User: The target is a ferritin-like domain-containing protein from the DPANN group.

Target sequence: MTIRTWVCKICGDPYVGEEKPTQCPFCGADSKYIIHGDKYNEPVVDNLTDISRDNVTAAIKLEVDNSQFYFCASKKASTIELQKRVHALGKVEAEHASLLAKMIKAQKPVIDRNAGECSGDNKAFVQEAHDREQRAIEHYKKFLEQATEPRVKQVFAALVEIETTHIELADNTKL

Starting minibinder: ETLLERHYRLLDRLYDEFENGDPDAVLKKYGMTEADLEALRKFFKRYGRRGNRAFFLNYDDDDFDDDQ

Computed backbone of the complex, before any changes:
């Protein structure tokens, strides 16, 4: 058996396995961002603009809030399938907050798994997840458009793709 | 089995074999390169054995030391 270390260019976290994963299991990025560990170079952001610093800071807050929502939903969802799904999404959103903070050399964000607020039934949780992901996509498209830094553009483009897959999951979830 | 479950199960095995055996023999056994080992060392430094167990046993502890 041949084991390789696979690194996601978006979050920088290593996955160990025989085959390249179909998506990053940490941040959800597509396999096109996953490379052999020996080819990975730590990304550099030169001349971070004030606009991008503000936009990334806003994105960190969005990811923290969404992560805390998902952890709230994971405690209250009435089916094991939804509990597990939203718990995993809570971890993915936390990973997004962390990689965004690293990009601007900000302090690692704190995720308080008990601070999130959510109410209603499984349908309400899925609808709120959908709405939150849609708002995130709208902001990240704007932040992508305003960015001039190649790394900032790469990250927001990937996040738009990732959050779009979360909406597709929500739309296809049977409750 | 999810990708993360598979990943952490393999990491736990590798951690034990590297700890209890000859590192060069473990690399040869699994066909790993020096680049694979370097990435794995970074991972062990970040997560350690505690982090690996927490994740595999459905532990919700995110207090990893990132500044090593």
């Amino acid at each position: 058996m041949t084991i390789r270390t696979w690194v996601c260019k978006i979050c920088g976290d290593p996955y160990v396995g025989e085959e390249k994963p179909t998506q990053c299991p940490f941040c959800g990025a597509d396999s096109k961002y996953i490379i052999h560990g020996d080819k990975y170079n730590e990304p550099v952001v030169d001349n971070l603009t004030d606009i991008s610093r503000d936009n990334v800071t806003a994105a960190i807050k969005l990811e923290v809030d969404n992560s805390q929502f998902y952890f709230c939903a994971s405690k209250k969802a009435s089916t094991i399938e939804l509990q597990k799904r939203v718990h995993a999404l809570g971890k993915v959103e936390a990973e997004h907050a962390s990689l965004l903070a690293k990009m601007i050399k900000a302090q690692k964000p704190v995720i308080d798994r008990n601070a999130g607020e959510c109410s209603g039934d499984n349908k309400a949780f899925v609808q709120e997840a959908h709405d939150r992901e849609q708002r995130a996509i709208e902001h990240y498209k704007k932040f992508l458009e305003q960015a001039t830094e190649p790394r900032v553009k790469q990250v927001f483009a990937a996040l738009v793709e990732i959050e779009t897959t979360h909406i597709e999951l929500a739309d296809n979830t049977k409750l | 089995e999810t990708l993360l479950e598979r990943h952490y199960r393999l990491l736990d095995r590798l951690y034990d074999e590297f700890e209890n055996g000859d590192p060069d023999a473990v690399l040869k056994k699994y066909g790993m390169t020096e680049a694979d080992l370097e990435a794995l060392r970074k991972f062990f430094k970040r997560y350690g054995r505690r982090g690996n167990r927490a994740f595999f046993l459905n532990y919700d502890d995110d207090d990893f030391d990132d500044d090593q």

Model: Every structure and binding outcome here comes from prediction, with nothing measured.

User: What does L4F+D66E do to the binder?

Model: It is predicted to be harmful, so the starting design remains the baseline. Binder L4, in helix 1, rests against target P25 and F26, while loop residue D66 only grazes target K108. The variant cannot be placed reliably. A rigid aromatic ring may fit position 4 poorly, but neither swap is tested alone.

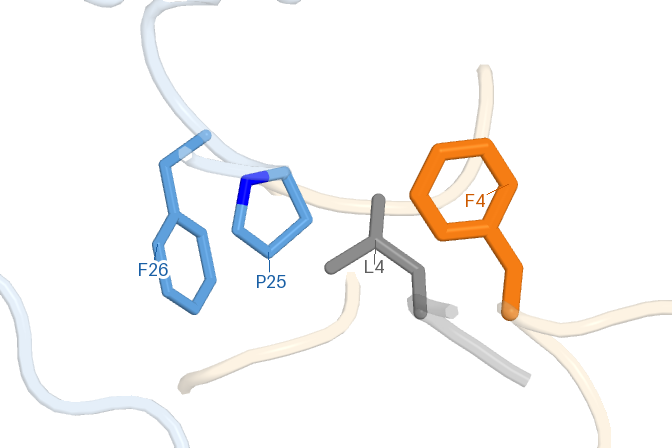
L4F near target P25 and F26, overlaid on the earlier pose, with the old side chain gray, the new one orange and target residues blue. Each close-up shows one of several predicted models, with close polar atoms joined by dashes; the text counts only contacts that most of the models share.

User: What about L3P+L4P in the same helix?

Model: This is also predicted to be harmful. The leucines cover target Y15, P25 and F26, and the variant has no dependable pose. Proline lacks a backbone amide hydrogen, so two in succession could distort the helix as well as remove nonpolar surface.

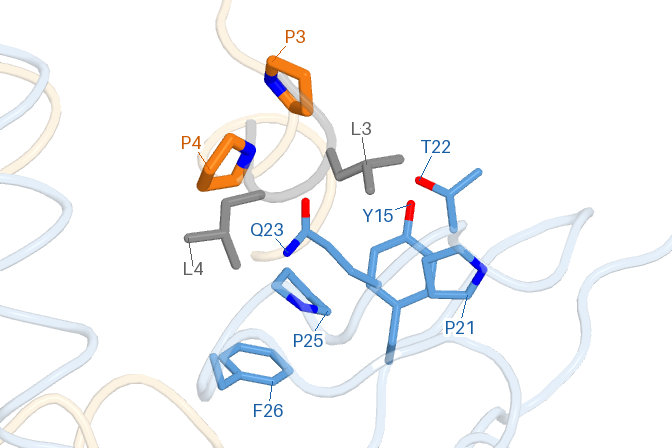
L3P+L4P beside target Y15, P21, P25 and F26.

User: And the loop swaps M32R+D62S?

Model: They are predicted to be very harmful. In the baseline, binder M32 lies against target I3, and binder D62 forms a salt bridge with target R113. No convincing pose emerges afterward. Either putting charge beside a hydrophobic residue or removing the charge pair could be responsible.

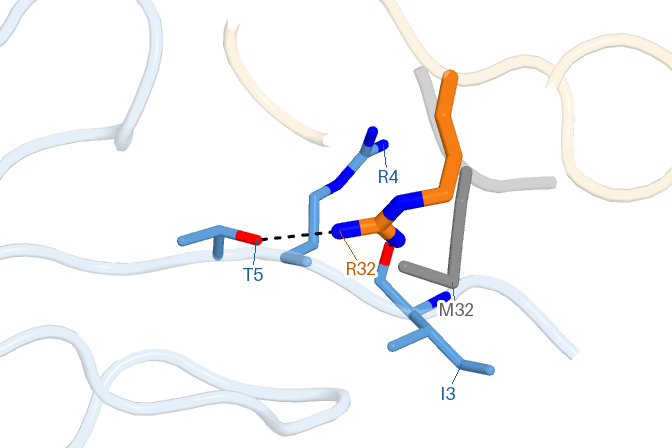
M32R with target I3, R4 and T5.

User: How does H7F+A39D fare?

Model: The pair is predicted to be very harmful, and its placement is uncertain. Binder H7 nestles against target Y15, V16 and F26 and hydrogen-bonds to the V16 backbone, which phenylalanine's ring cannot do. Binder A39, in helix 3, touches target T5, where aspartate might bury a charge. The trial cannot separate these effects.

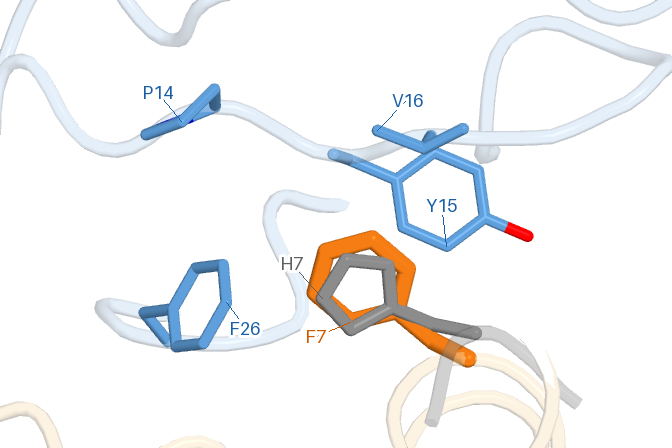
H7F among target P14, Y15, V16 and F26.

User: What happens with M32Y+T33D?

Model: This too is predicted to be very harmful. Originally binder M32 meets target I3, and binder T33 brushes target R4. The loop may need methionine's flexible, nonpolar chain, but with two swaps and no trustworthy new pose, that remains a guess.

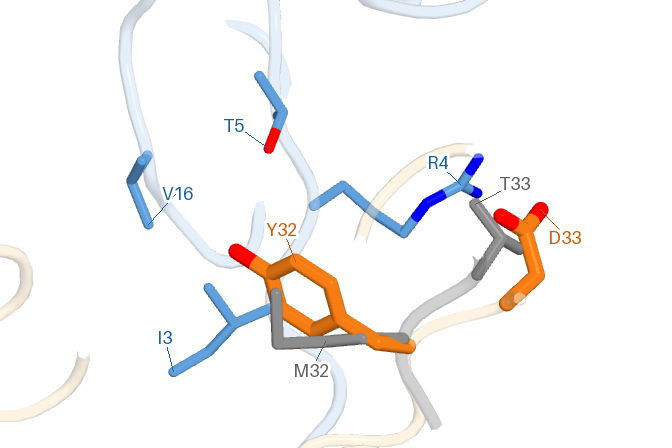
M32Y+T33D near target I3, R4, T5 and V16.

User: What about L4I+L40I?

Model: It is predicted to be helpful and becomes the baseline. Binder I4 keeps leucine's contacts with target P25 and F26. In helix 3, I40 keeps target V16 and adds T5. Isoleucine branches closer to the backbone, which may suit this surface, though neither swap can take sole credit. The gain comes despite binder L10 losing target I3 and the binder D36 backbone losing a hydrogen bond to target T5.

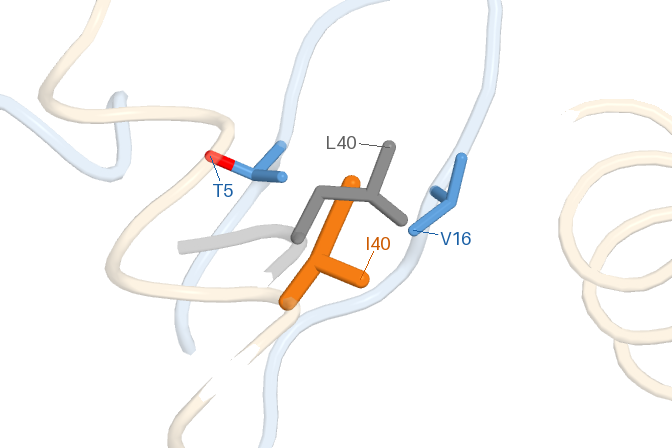
L40I beside target T5 and V16.

User: How does L11A+F43L compare?

Model: It is predicted to be harmful. Binder L11, in helix 1, leans on target V16, which alanine scarcely reaches. Position 43, in helix 3, contacts target P14 with either side chain. Suspicion falls on the shortened residue 11, but this trial alone cannot settle it.

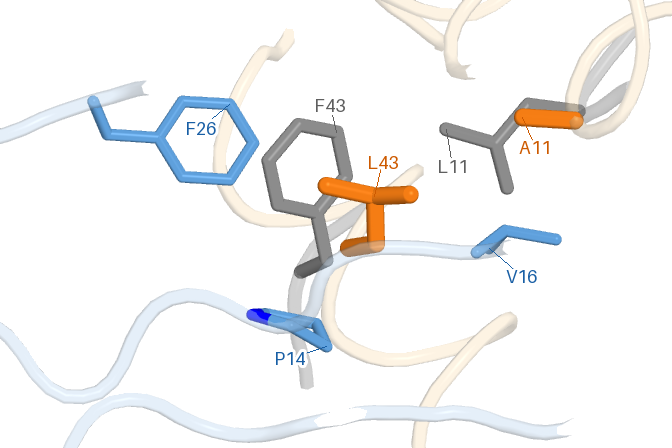
L11A+F43L with target P14, V16 and F26.

User: And I4R?

Model: That swap is predicted to be harmless, with no real gain, so the baseline keeps I4. Arginine still lies along target P25 and F26 and adds a hydrogen bond to the P25 backbone, while binder F43 picks up target D13. The arginine also meets positively charged target K91, so repulsion may offset the additions.

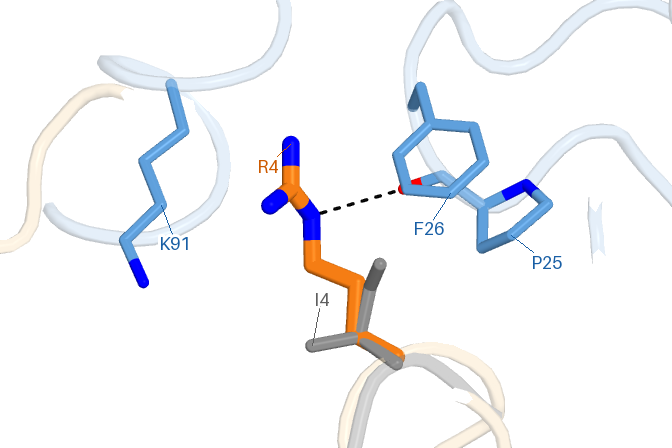
I4R near target P25, F26 and K91.

User: What does L10I+A39L do?

Model: The pair is predicted to be helpful, and both swaps carry forward. In helix 1, position 10 trades target V16 for I3. Position 39 goes from touching target T5 to reaching P14 and G37, perhaps filling space that alanine leaves open. Binder D66 also gains a salt bridge with target R113. Each swap's share is unknown.

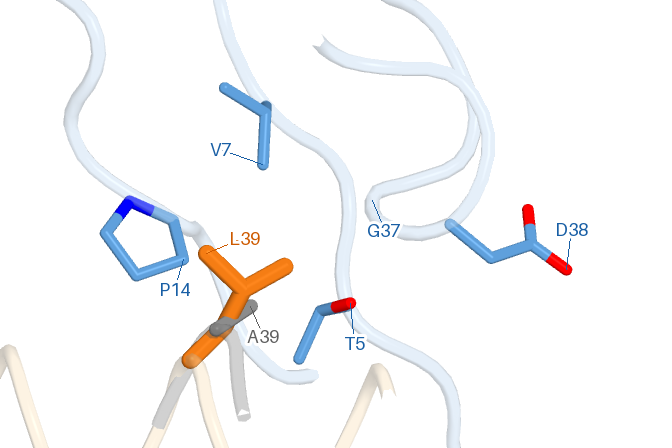
A39L among target T5, V7, P14, G37 and D38.

User: What about I10E+D65N?

Model: This is predicted to be harmful. Binder I10 sits against target I3, whereas glutamate makes only glancing contact. Loop residue D65 has a salt bridge with target K91, whereas neutral asparagine finds no lasting partner. The binder shifts, and despite new contacts, including binder R6 with target E18, its L3 and I4 lose target Y15, P21 and P25. Lost packing and lost charge pairing may both contribute.

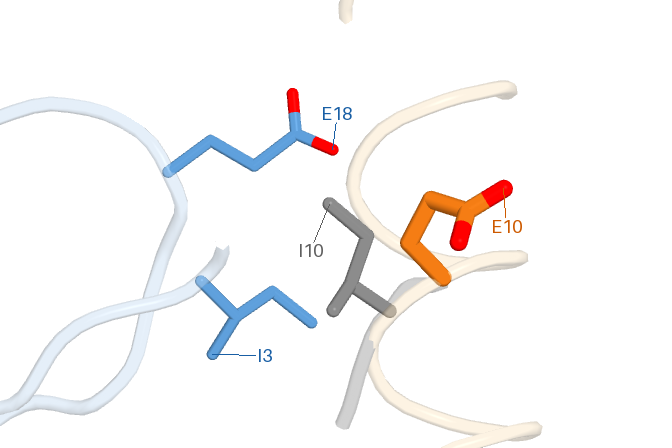
I10E near target I3 and E18, with the old binder overlaid on the new pose.

User: How about D36H in helix 3?

Model: On its own, it is predicted to be very harmful. Binder D36 fits against target R4 and T5, forming a salt bridge with R4 and hydrogen bonds with both the backbone and side chain of T5. Histidine yields no reliable pose, probably because a bulkier, mostly neutral ring cannot reproduce the carboxylate's network.

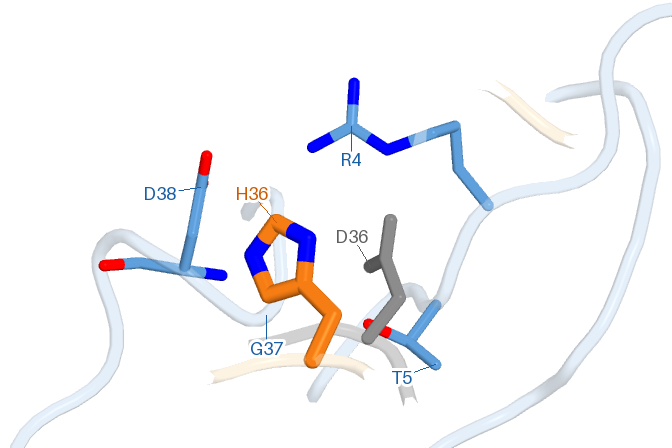
D36H overlaid on the earlier pose, near target R4, T5, G37 and D38.

User: What does F43L do alone?

Model: It is predicted to be helpful and joins the baseline. Leucine retains the contact with target P14, while the pose shifts and binder D66 loses its salt bridge to target R113. These contacts do not explain the gain. The result suggests L11A was the liability in the earlier pair, although the baseline has since changed.

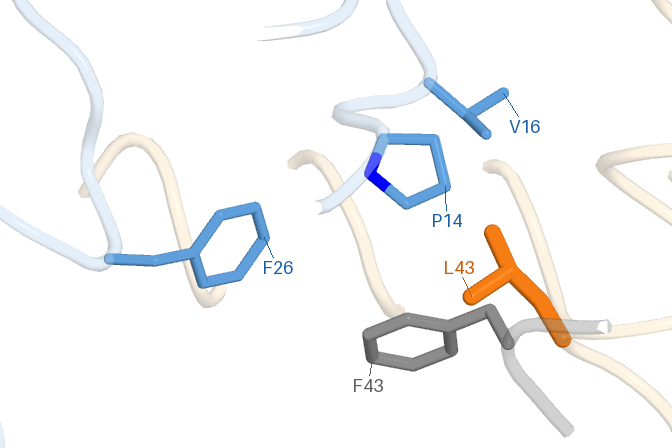
F43L beside target P14, V16 and F26.

User: And L3K+D62F?

Model: Together they are predicted to be harmful. Binder L3 covers target Y15, P21 and P25, but lysine makes no consistent contact. F62 touches target K84 in place of the salt bridge to R113. The binder moves, gaining contacts with target E18, but its I4 leaves target P25 and F26, its H7 stops packing against target V16, and its R46 nears the like charge of target K108. Either swap could drive this.

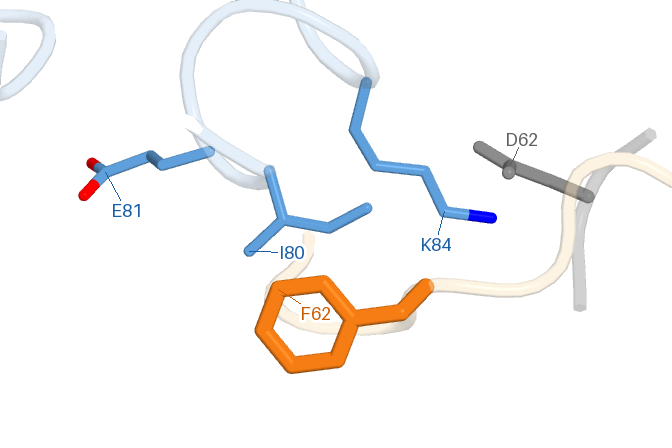
D62F near target I80, E81 and K84, with the old binder overlaid on the new pose.

User: What about K28A in helix 2?

Model: It is predicted to be harmless, changing little, and the baseline keeps K28. Neither side chain engages the target persistently, which probably explains the tolerance.

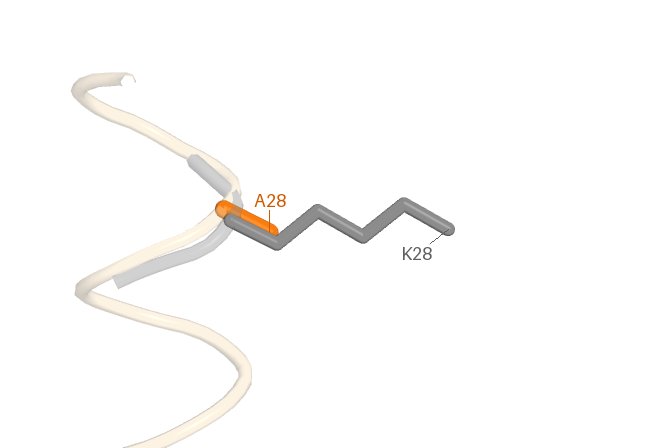
K28A, with no target residue close enough to draw.

User: What does L11A do alone?

Model: The swap is predicted to be harmful, so L11 stays. Alanine gives up the contact with target V16, the pose shifts, and binder L43 loses target P14. Leucine's reach therefore seems to support packing beyond its own site.

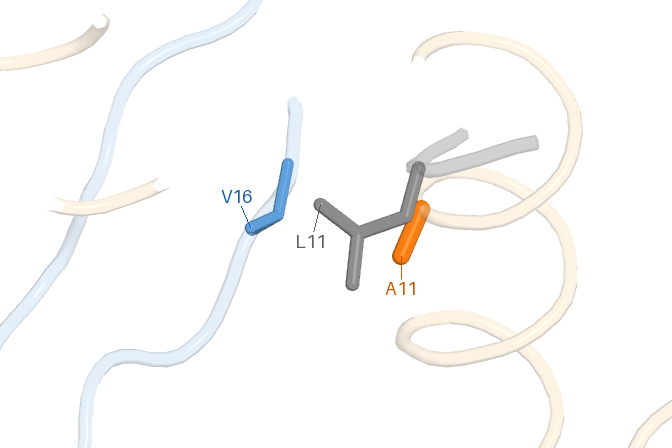
L11A beside target V16.

User: Which design is best overall, and what does this target want?

Model: The best carries L4I+L10I+A39L+L40I+F43L. It is predicted to bind far better than the start, with a confidently modelled interface.

Final sequence: ETLIERHYRILDRLYDEFENGDPDAVLKKYGMTEADLELIRKLFKRYGRRGNRAFFLNYDDDDFDDDQ

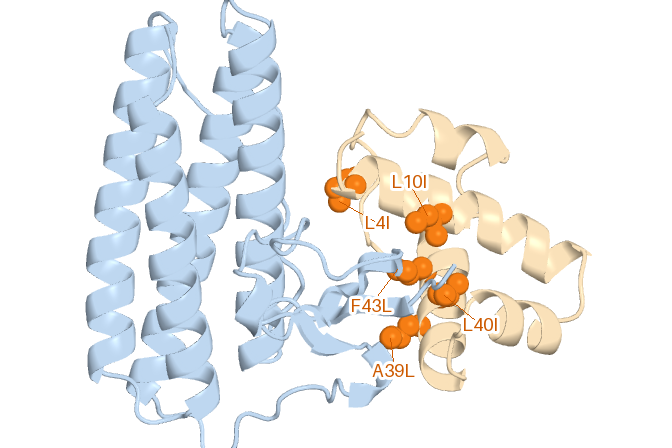
The final complex, with the target pale blue, the binder pale orange and side chains that differ from the start as orange spheres.

The predictions favor branched, nonpolar side chains on two binder helices. In helix 1, L3 and I4 cover the target's Y15, P21, P25 and F26 patch, I10 and L14 meet target I3, and L11 reaches target V16. In helix 3, L39, I40 and L43 cover target T5, G37, V16 and P14.

They also favor keeping the polar anchors, most clearly binder D36 against target R4 and T5. Binder H7 and Y30 hydrogen-bond to the target backbone at V16 and I3, and binder R46 and D62 pair with target D13 and R113, though none of these is tested alone.

The clearest swaps to avoid are D36H and L11A. Paired trials also caution against prolines early in helix 1, charges at binder positions 3, 10 and 39, and replacing H7, M32 or D62. Arginine at position 4 and alanine at 28 are tolerated, but bring no predicted gain.